# Changing an antibody Fv against CD209 antigen-like protein E

The target, CD209 antigen-like protein E from Percomorphaceae: MSCYFKSTERKIWPESKADCQSRGANLVIINNKEEQEFIELNMRGESWIGLTASYKSKTGEHEWEWMDGSPLTEAFWAPGQQDPVHGFSAVCCEIKGKWTRSQSSISKTWICEKLFLTDDIRKIKISE

The starting Fv: VH: EVQLLESGGGLVQPGGSLRLSCAASGFTLKNAPVMWVRQAPGKGLEWVSSISKKKSRIFYADTVKGRFTISRDNSKNTLYLQMNSLRAEDTAVYYCARWGDDDDDDTEYWGQGTLVTVSS VL: QSALTQPASVSGSPGQSITISCTGTSSDLGEHSYASWYQQHPGKAPKLMIYDNNNRPSGVSNRFSGSKSGNTASLTISGLQAEDEADYYCSSVGSDNKEVFGTGTKVTVL

Backbone model:
């Protein structure tokens, strides 16, 4: 039930988040293998996704957290990239589509996801 | 009833040592983040040290690093703060704090504090 | 390490809403840090009022709400009551995994 949009511009992670939200969307949330594979095949490149490292009071540690506040469950990290580090956010998907982490202050393209209440037709749009 | 009780405070000369204890009852200290926070008379709160939940990572404020050691004894359900090389600026009420259990208890518990006075 | 900046005092009349600000830097209160808020009455231990920007612990009145935008966190107390008169501290954990408290705000109920 999602429509995907990949930017052609580059922005730092917080600005990329704001751009998605201004369109009524969020930075993409990748919940399962099927969604990861769809993005790998259709949205190649080094783009911000909606996963960021945030400090959580209940654990006393930085944890990966999706834009909707949900915890990370199934993940597709490149080797050595899975540790949450303050100031870092997740990047997808260059060749092979594995996630890497990068400082949120670096400008990259980004992927938005907009949820539709009707049919689950996945669509891709490249930003102008 | 969930309680944290600090003890071990008192008067000590500069350069001296004290060990503070924080005894927990009603929950297990192991299962949540724990910390020491201090407050100098008439001043604000200052974080001192903490232990995280999952990997039990230990962190210290720069003002105490190398002099203070936080530890947890799970068999006694007690948090400790070993304070060495004490200075006048370490004079404060020391509080321990710990989150409740994740399942049913969504708050942070604090003890009543124990006073440490570093004076000649 | 610098404390987070809060106003020294804020006052309001019973029934009104007040807001306390807490300002840090991108490294200690930016996008990757969450704010907590503590209430402290004279002679008492602090009490956690808000954690992770906007979550209320068990037993905290819904008159207390928190938010964060940019490097500034805010605590709002609606329906101000006499027992709300206390000192309030924000806190966060920054890029070095160290916690920092704010300078503290005395709330007075007029």
């Amino acid at each position: 039930m999602s429509c995907y949009f990949k930017s052609t511009e580059r922005k730092i992670w917080p600005e990329s988040k704001a751009d998605c939200q201004s369109r009524g969307a969020n930075l993409v949330i990748i919940n399962n293998k099927e969604e990861q594979e769809f993005i790998e095949l259709n949205m190649r490149g080094e783009s911000w996704i909606g996963l960021t490292a945030s400090y959580k009071s209940k654990t006393g540690e930085h944890e990966w957290e999706w834009m909707d506040g949900s915890p990370l469950t199934e993940a597709f990290w490149a080797p050595g990239q899975q540790d949450p580090v303050h100031g870092f956010s997740a990047v997808c998907c260059e060749i092979k589509g594995k996630w890497t982490r990068s400082q949120s202050s670096i400008s990259k393209t980004w992927i938005c996801e907009k949820l539709f209440l009707t049919d689950d037709i996945r669509k891709i749009k490249i930003s102008e | 009833e969930v309680q944290l009780l600090e003890s071990g405070g008192g008067l000590v000369q500069p350069g001296g040592s004290l060990r503070l204890s924080c005894a927990a009852s009603g929950f297990t200290l192991k299962n949540a983040p724990v910390m020491w926070v201090r407050q100098a008379p008439g001043k604000g709160l200052e974080w001192v040290s903490s232990i995280s939940k999952k990997k039990s990572r230990i962190f210290y404020a720069d003002t105490v690093k190398g002099r203070f050691t936080i530890s947890r004894d799970n068999s006694k359900n007690t948090l400790y703060l070993q304070m060495n090389s004490l200075r006048a600026e370490d004079t404060a009420v020391y509080y321990c704090a710990r989150w409740g259990d994740d399942d049913d208890d969504d708050t942070e518990y604090w003890g009543q504090g124990t006073l440490v006075t570093v004076s000649s | 390490q610098s404390a987070l900046t809060q106003p020294a005092s804020v006052s309001g009349s019973p029934g009104q809403s007040i807001t306390i600000s807490c300002t840090g830097t991108s490294s200690d209160l930016g996008e990757h840090s969450y704010a907590s808020w503590y209430q402290q009455h004279p002679g008492k231990a602090p009490k956690l009022m808000i954690y992770d920007n906007n979550n209320r612990p068990s037993g905290v009145s819904n008159r207390f709400s928190g938010s964060k935008s940019g490097n500034t966190a805010s605590l709002t107390i609606s329906g101000l009551q006499a027992e709300d008169e206390a000192d309030y501290y924000c806190s966060s954990v920054g890029s070095d995994n160290k916690e920092v408290f704010g300078t503290g705000t005395k709330v007075t109920v007029l």

The site centres on the target's stretch from Thr52 to His62, two strands joined by a loop carrying Ser57, Lys58 and Thr59. Helical Trp13 and Lys17 and loop residues His86, Ser89 and Ser104 also contribute. Binder residues are marked VH or VL, unmarked residues are the target's, and numbering is sequential along each chain.

All structures and binding outcomes here are computed, not measured. Each candidate is built from and compared with the reference, the best design so far.

## VL Tyr34 to Lys

VL Tyr34, in CDR-L1, rests on Ser54 and hydrogen-bonds to Glu65. Lysine is predicted to improve binding, and this candidate becomes the reference. It forms a salt bridge with Glu65, which may offset the nearby positive charge of Lys56. VL His32 also shifts its contacts toward Ser89, so the gain need not come from charge alone.

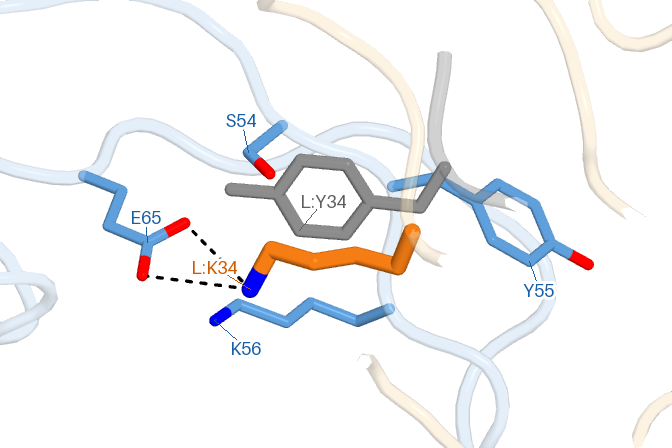
VL Tyr34 to Lys near Ser54, Lys56 and Glu65, with the old side chain gray, the new one orange and target residues blue. Only one of the repeated predictions is pictured each time, with dashes for its possible hydrogen bonds; the text counts only contacts that most of the models share.

## VL Asp52 to Tyr and VL Gly94 to Arg

VL Asp52, in CDR-L2, hydrogen-bonds to the side chain and backbone of Ser57, while the backbone of VL Gly94, in CDR-L3, bonds to His62. Predicted affinity is far lower, and the reference stands. No reliable pose emerges; either larger side chain could be crowding the interface.

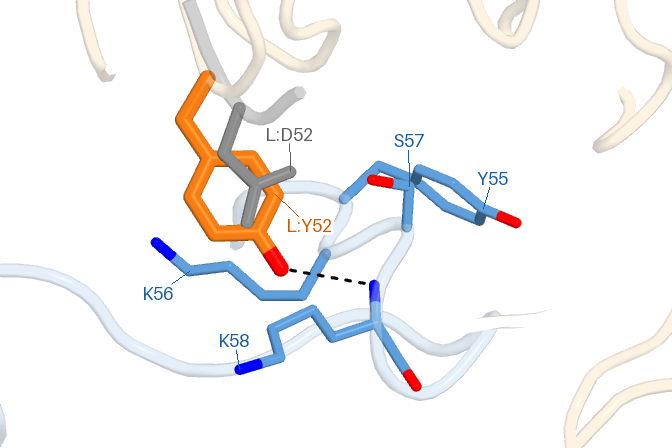
VL Asp52 to Tyr beside Tyr55, Lys56, Ser57 and Lys58.

## VL Ser95 to Gln

VL Ser95, in CDR-L3, hydrogen-bonds through its backbone to His86. With glutamine, predicted binding is essentially unchanged, so serine stays. The new residue bonds to Ser89 instead, apparently an even trade.

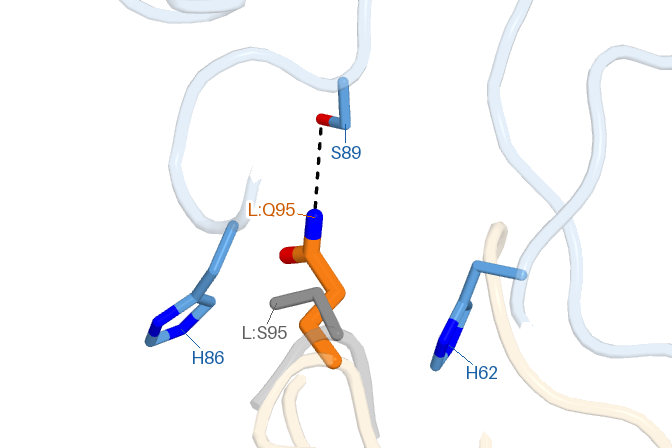
VL Ser95 to Gln near His62, His86 and Ser89.

## VL Ser95 to Glu

The same serine, with its backbone bond to His86, now becomes glutamate. This candidate is predicted to bind more tightly and takes over as the reference. The His86 bond persists, and VL His32 swaps a hydrogen bond from Ser89 to Thr52. These contacts do not explain the gain, though the comparison with glutamine suggests that charge matters.

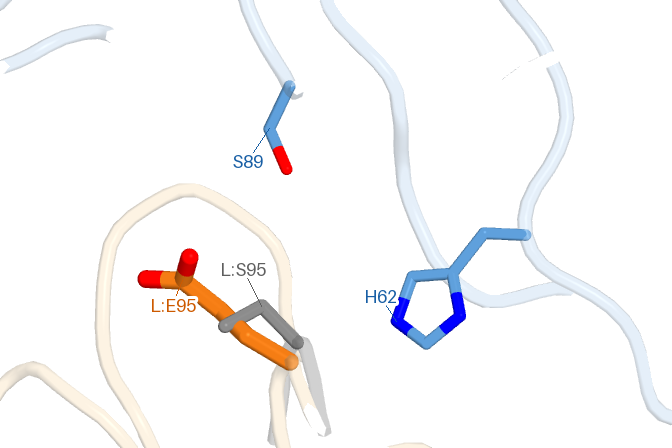
VL Ser95 to Glu near His62 and Ser89.

## VH Trp99 to Arg and VL Val93 to Ile

VH Trp99, in CDR-H3, lies against Ser57 and Lys58 and hydrogen-bonds to the Ser57 backbone; VL Val93 touches Tyr55. The pair is predicted to impair binding severely and is dropped. Isoleucine still meets Tyr55, but arginine only grazes Tyr55 and Ser57, and the salt bridge from VH Asp106 to Lys58 disappears. Replacing a broad ring with a positive charge near Lys58 is the likelier cause, though neither change is tested alone.

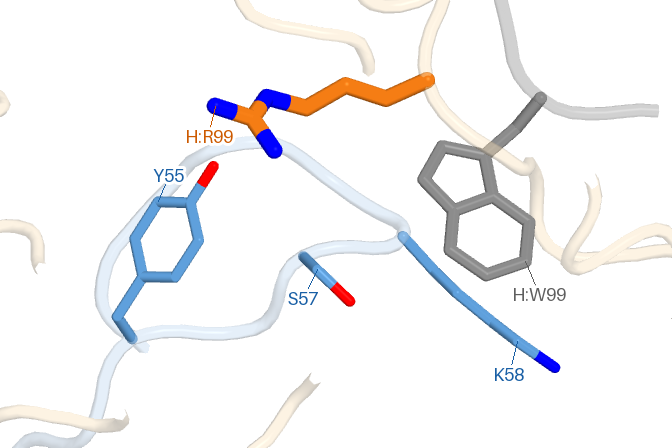
VH Trp99 to Arg beside Tyr55, Ser57 and Lys58.

## VL His32 to Asp and VL Glu95 to Ser

VL His32, in CDR-L1, hydrogen-bonds to Thr52 and the backbones of Ala53 and Tyr55, and touches Ser89. The VL Glu95 backbone bonds to His86. Predicted affinity is lower, leaving the reference in place. Aspartate keeps the Tyr55 bond and reaches His62 but loses Thr52 and Ala53. Serine still bonds to His86, yet undoes an earlier gain, so aspartate cannot be blamed alone.

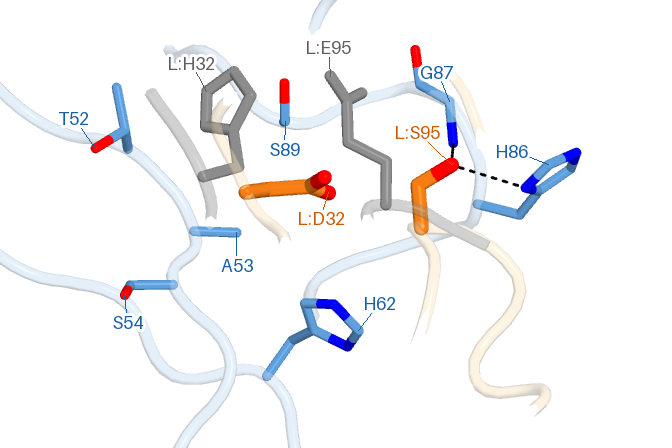
VL His32 to Asp and VL Glu95 to Ser among Thr52, Ala53, His62, His86 and Ser89.

## VL Asp52 to Tyr and VL Asp96 to Gln

VL Asp52 bonds to Ser57, and VL Asp96, in CDR-L3, leans on His86. The candidate is predicted to bind far more weakly and is set aside. Its pose is uncertain. Both pairings that include VL Tyr52 fare badly, casting suspicion on that change.

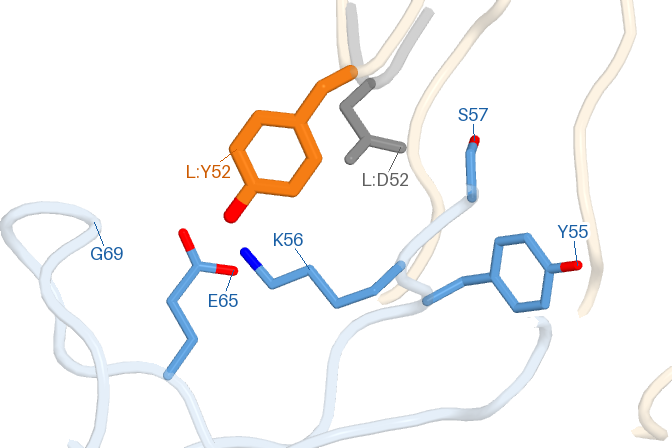
VL Asp52 to Tyr, overlaid on the reference pose near Tyr55, Lys56 and Ser57.

## VL Asp52 to Glu

This change lengthens the side chain that bonds to Ser57 while keeping its charge. Predicted affinity is about the same, and aspartate is retained. The Fv adopts a different pose, however, with glutamate contacting Ser102, Gln103 and Ile106. The tie therefore does not show that glutamate can take over the Ser57 bonds.

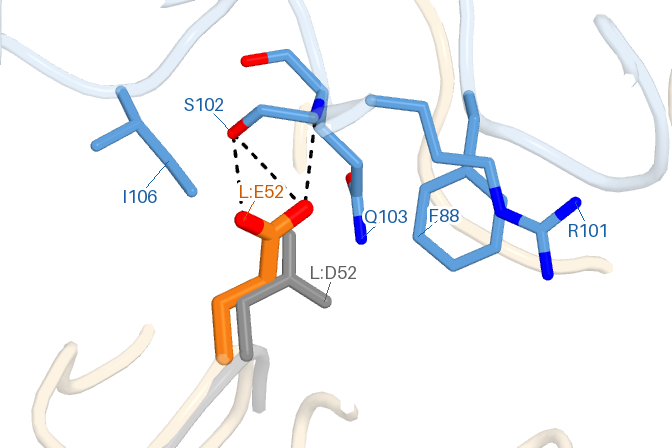
VL Asp52 to Glu near Ser102, Gln103 and Ile106, with the reference overlaid on the new pose.

## VL His32 to Met and VL Lys34 to Ile

VL His32 bonds to Thr52, Ala53 and Tyr55, and VL Lys34 pairs with Glu65 close to Lys56. Together the changes are predicted to improve binding, giving a new reference. Methionine nestles against Trp13, Thr52, Ser89 and Ser104, and isoleucine meets Tyr55. VL Glu95 gains hydrogen bonds to the Gly87 backbone and Ser104. Nonpolar packing and relief of repulsion from Lys56 plausibly outweigh the lost polar contacts.

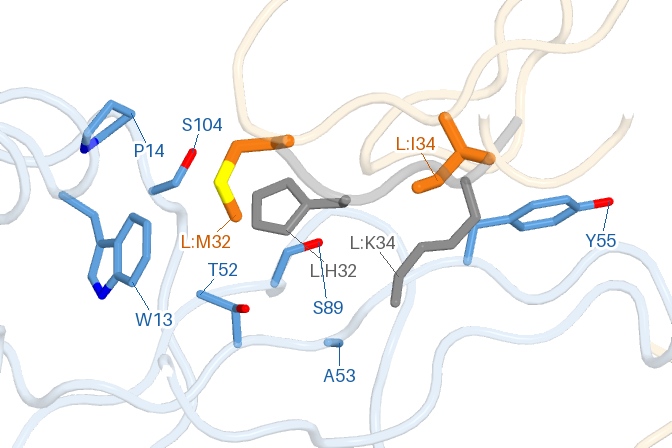
VL His32 to Met and VL Lys34 to Ile among Trp13, Thr52, Tyr55, Ser89 and Ser104.

## VH Ala32 to Pro, VH Pro33 to Phe, VL Glu31 to Phe and VL Met32 to Phe

In CDR-H1, VH Ala32 has no persistent contact, while VH Pro33 touches Lys58, Thr59 and Gly60. VL Glu31 touches Pro14 and forms a salt bridge with Lys17; VL Met32 sits against Trp13, Thr52, Ser89 and Ser104. Predicted affinity is higher, and all four changes enter the reference.

VH Phe33 extends its reach to Ser57, while VH Pro32 stays clear of the target. VL Phe31 covers Trp13, Lys17 and Thr52, and VL Phe32 keeps methionine's partners. Broader aromatic packing probably compensates for the salt bridge, but no single change can be credited.

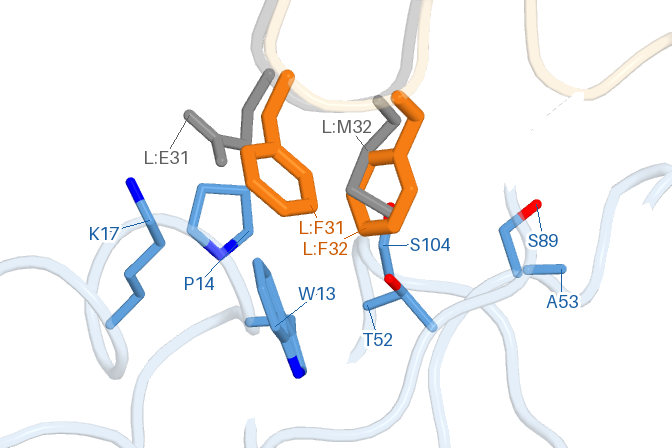
VL Glu31 to Phe and VL Met32 to Phe near Trp13, Lys17, Thr52, Ser89 and Ser104.

## VH Phe59 to His, VL Phe31 to Trp, VL Tyr51 to Phe and VL Asp52 to Ser

VH Phe59 contacts His86, and VL Phe31 covers Trp13, Lys17 and Thr52. Framework residue VL Tyr51 lies against Ser57 and Lys58, beside the bonds from VL Asp52 to Ser57. This combination is predicted to impair binding greatly and is discarded. Without a dependable pose the cause is unclear, although the aspartate is again missing.

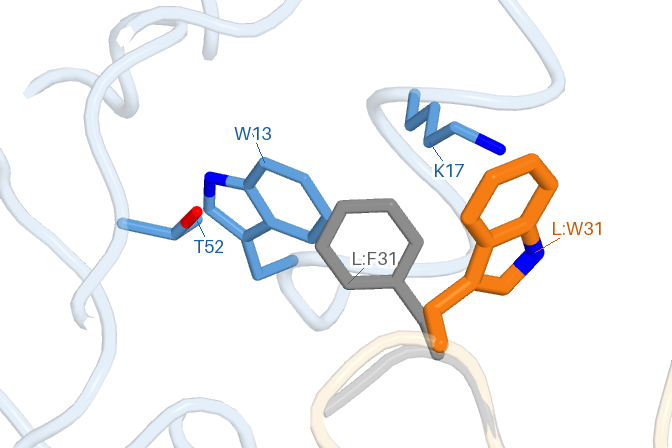
VL Phe31 to Trp, overlaid on the reference pose near Trp13, Lys17 and Thr52.

## VH Phe33 to Pro and VL Ile34 to Tyr

VH Phe33 spans Ser57 to Gly60, and VL Ile34 touches Tyr55. With both starting residues restored, the Fv is predicted to bind much more weakly, so the reference holds. Tyrosine regains Ser54 and Glu65, but proline covers only Lys58 and Thr59. VH Arg57 also loses its bonds to Glu61 and Pro84, and VH Phe59 leaves His86, suggesting that VH sits less snugly.

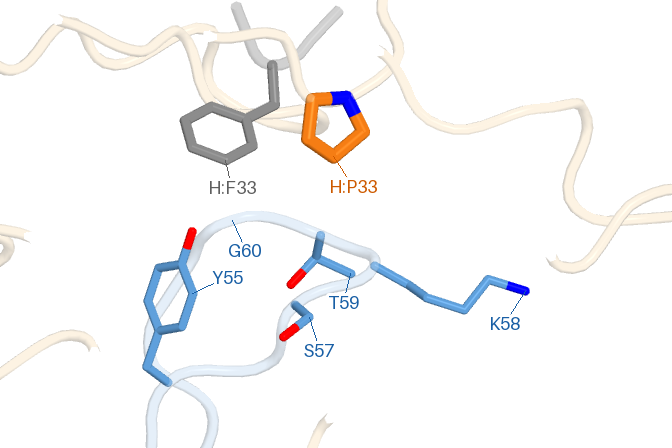
VH Phe33 to Pro beside Ser57, Lys58, Thr59 and Gly60.

## VL Asp52 to Leu

Leucine replaces the aspartate that bonds to Ser57. Predicted affinity is far lower, and the change is not kept. No convincing pose is found. Leucine is similar in shape but has neither charge nor hydrogen-bonding side-chain atoms, so this isolated change suggests that the carboxylate matters.

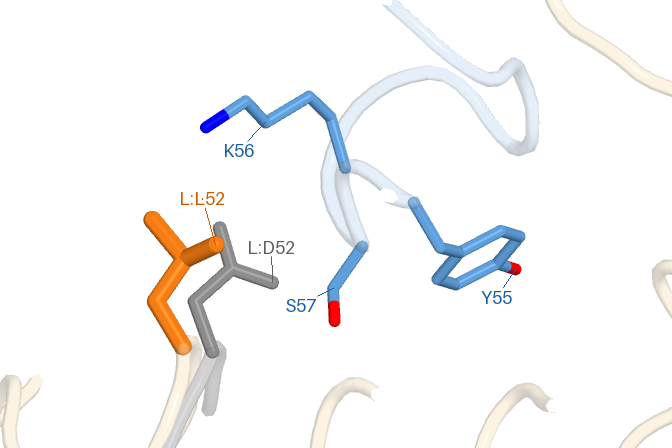
VL Asp52 to Leu, overlaid on the reference pose near Tyr55, Lys56 and Ser57.

## VH Phe33 to Tyr and VL Tyr51 to Ser

VH Phe33 and VL Tyr51 both press against Ser57 and Lys58. The candidate is predicted to bind more weakly and does not replace the reference. The new tyrosine hydrogen-bonds to Tyr55 but leaves Lys58, while serine only brushes Ser57. VH Asp106 also loses its salt bridge. Uncovering Lys58 may cost more than the new polar contacts return.

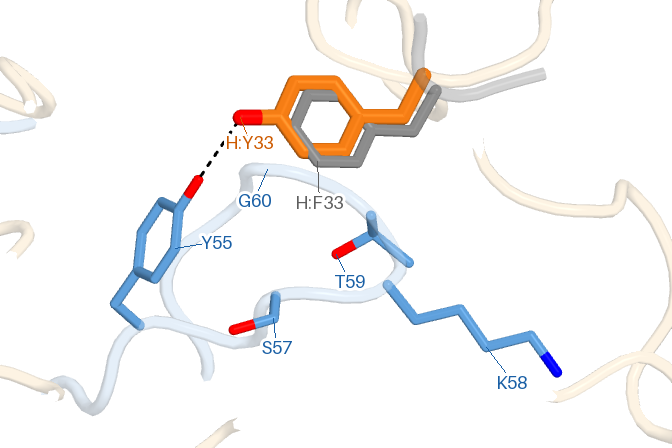
VH Phe33 to Tyr near Tyr55, Ser57, Lys58, Thr59 and Gly60.

## VH Phe33 to Met, VH Ser52 to Thr, VH Asp106 to Glu and VL Asp52 to Ala

VH Phe33 covers Ser57 to Gly60, VH Ser52 bonds to Glu61, VH Asp106 pairs with Lys58, and VL Asp52 bonds to Ser57. Predicted affinity is much lower, and none of these changes is adopted. The complex has no trustworthy pose. Losing the VL carboxylate could suffice, but the other changes may contribute.

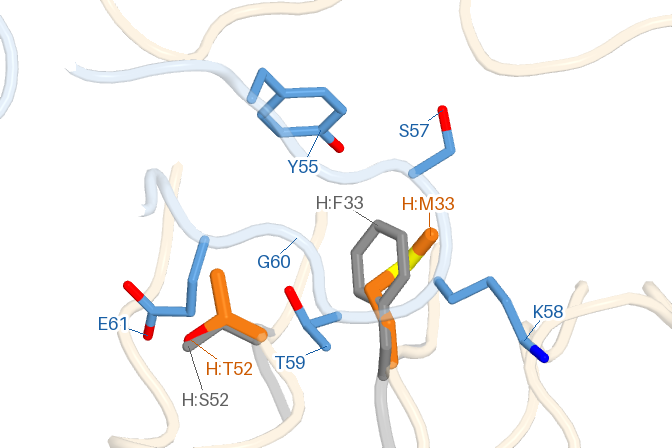
VH Phe33 to Met and VH Ser52 to Thr, overlaid on the reference pose near Ser57 to Glu61.

## The final design and what the target wants

The best design overall: VH: EVQLLESGGGLVQPGGSLRLSCAASGFTLKNPFVMWVRQAPGKGLEWVSSISKKKSRIFYADTVKGRFTISRDNSKNTLYLQMNSLRAEDTAVYYCARWGDDDDDDTEYWGQGTLVTVSS VL: QSALTQPASVSGSPGQSITISCTGTSSDLGFFSIASWYQQHPGKAPKLMIYDNNNRPSGVSNRFSGSKSGNTASLTISGLQAEDEADYYCSSVGEDNKEVFGTGTKVTVL

It differs from the start by VH Pro32 and Phe33 and VL Phe31, Phe32, Ile34 and Glu95. It is predicted to bind far more tightly, with a confidently modelled interface.

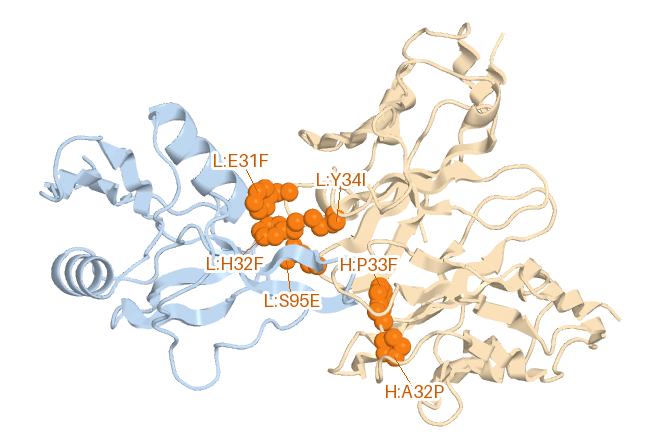
The final complex, with the target pale blue, the binder pale orange and changed side chains as orange spheres.

The predictions favor surrounding the Ser57 to Gly60 loop with aromatic side chains at VH 33, VH 99 and VL 51. They also favor aspartate at VL 52 for Ser57, while VH Asp106 pairs with Lys58 and VH Ser52 and VH Arg57 engage Glu61 in the final model. Nonpolar residues suit CDR-L1: phenylalanines at VL 31 and 32 against Trp13 and Thr52, and isoleucine at VL 34 against Tyr55. Glutamate is preferred at VL 95, near Ser89 and Ser104. Much of the aromatic and nonpolar preference rests on changes made together.

The predictions argue against uncharged residues at VL 52, and even glutamate there shifts the pose. More tentatively, they disfavor tyrosine at VL 34, arginine at VH 99 and stripping aromatic cover from Lys58.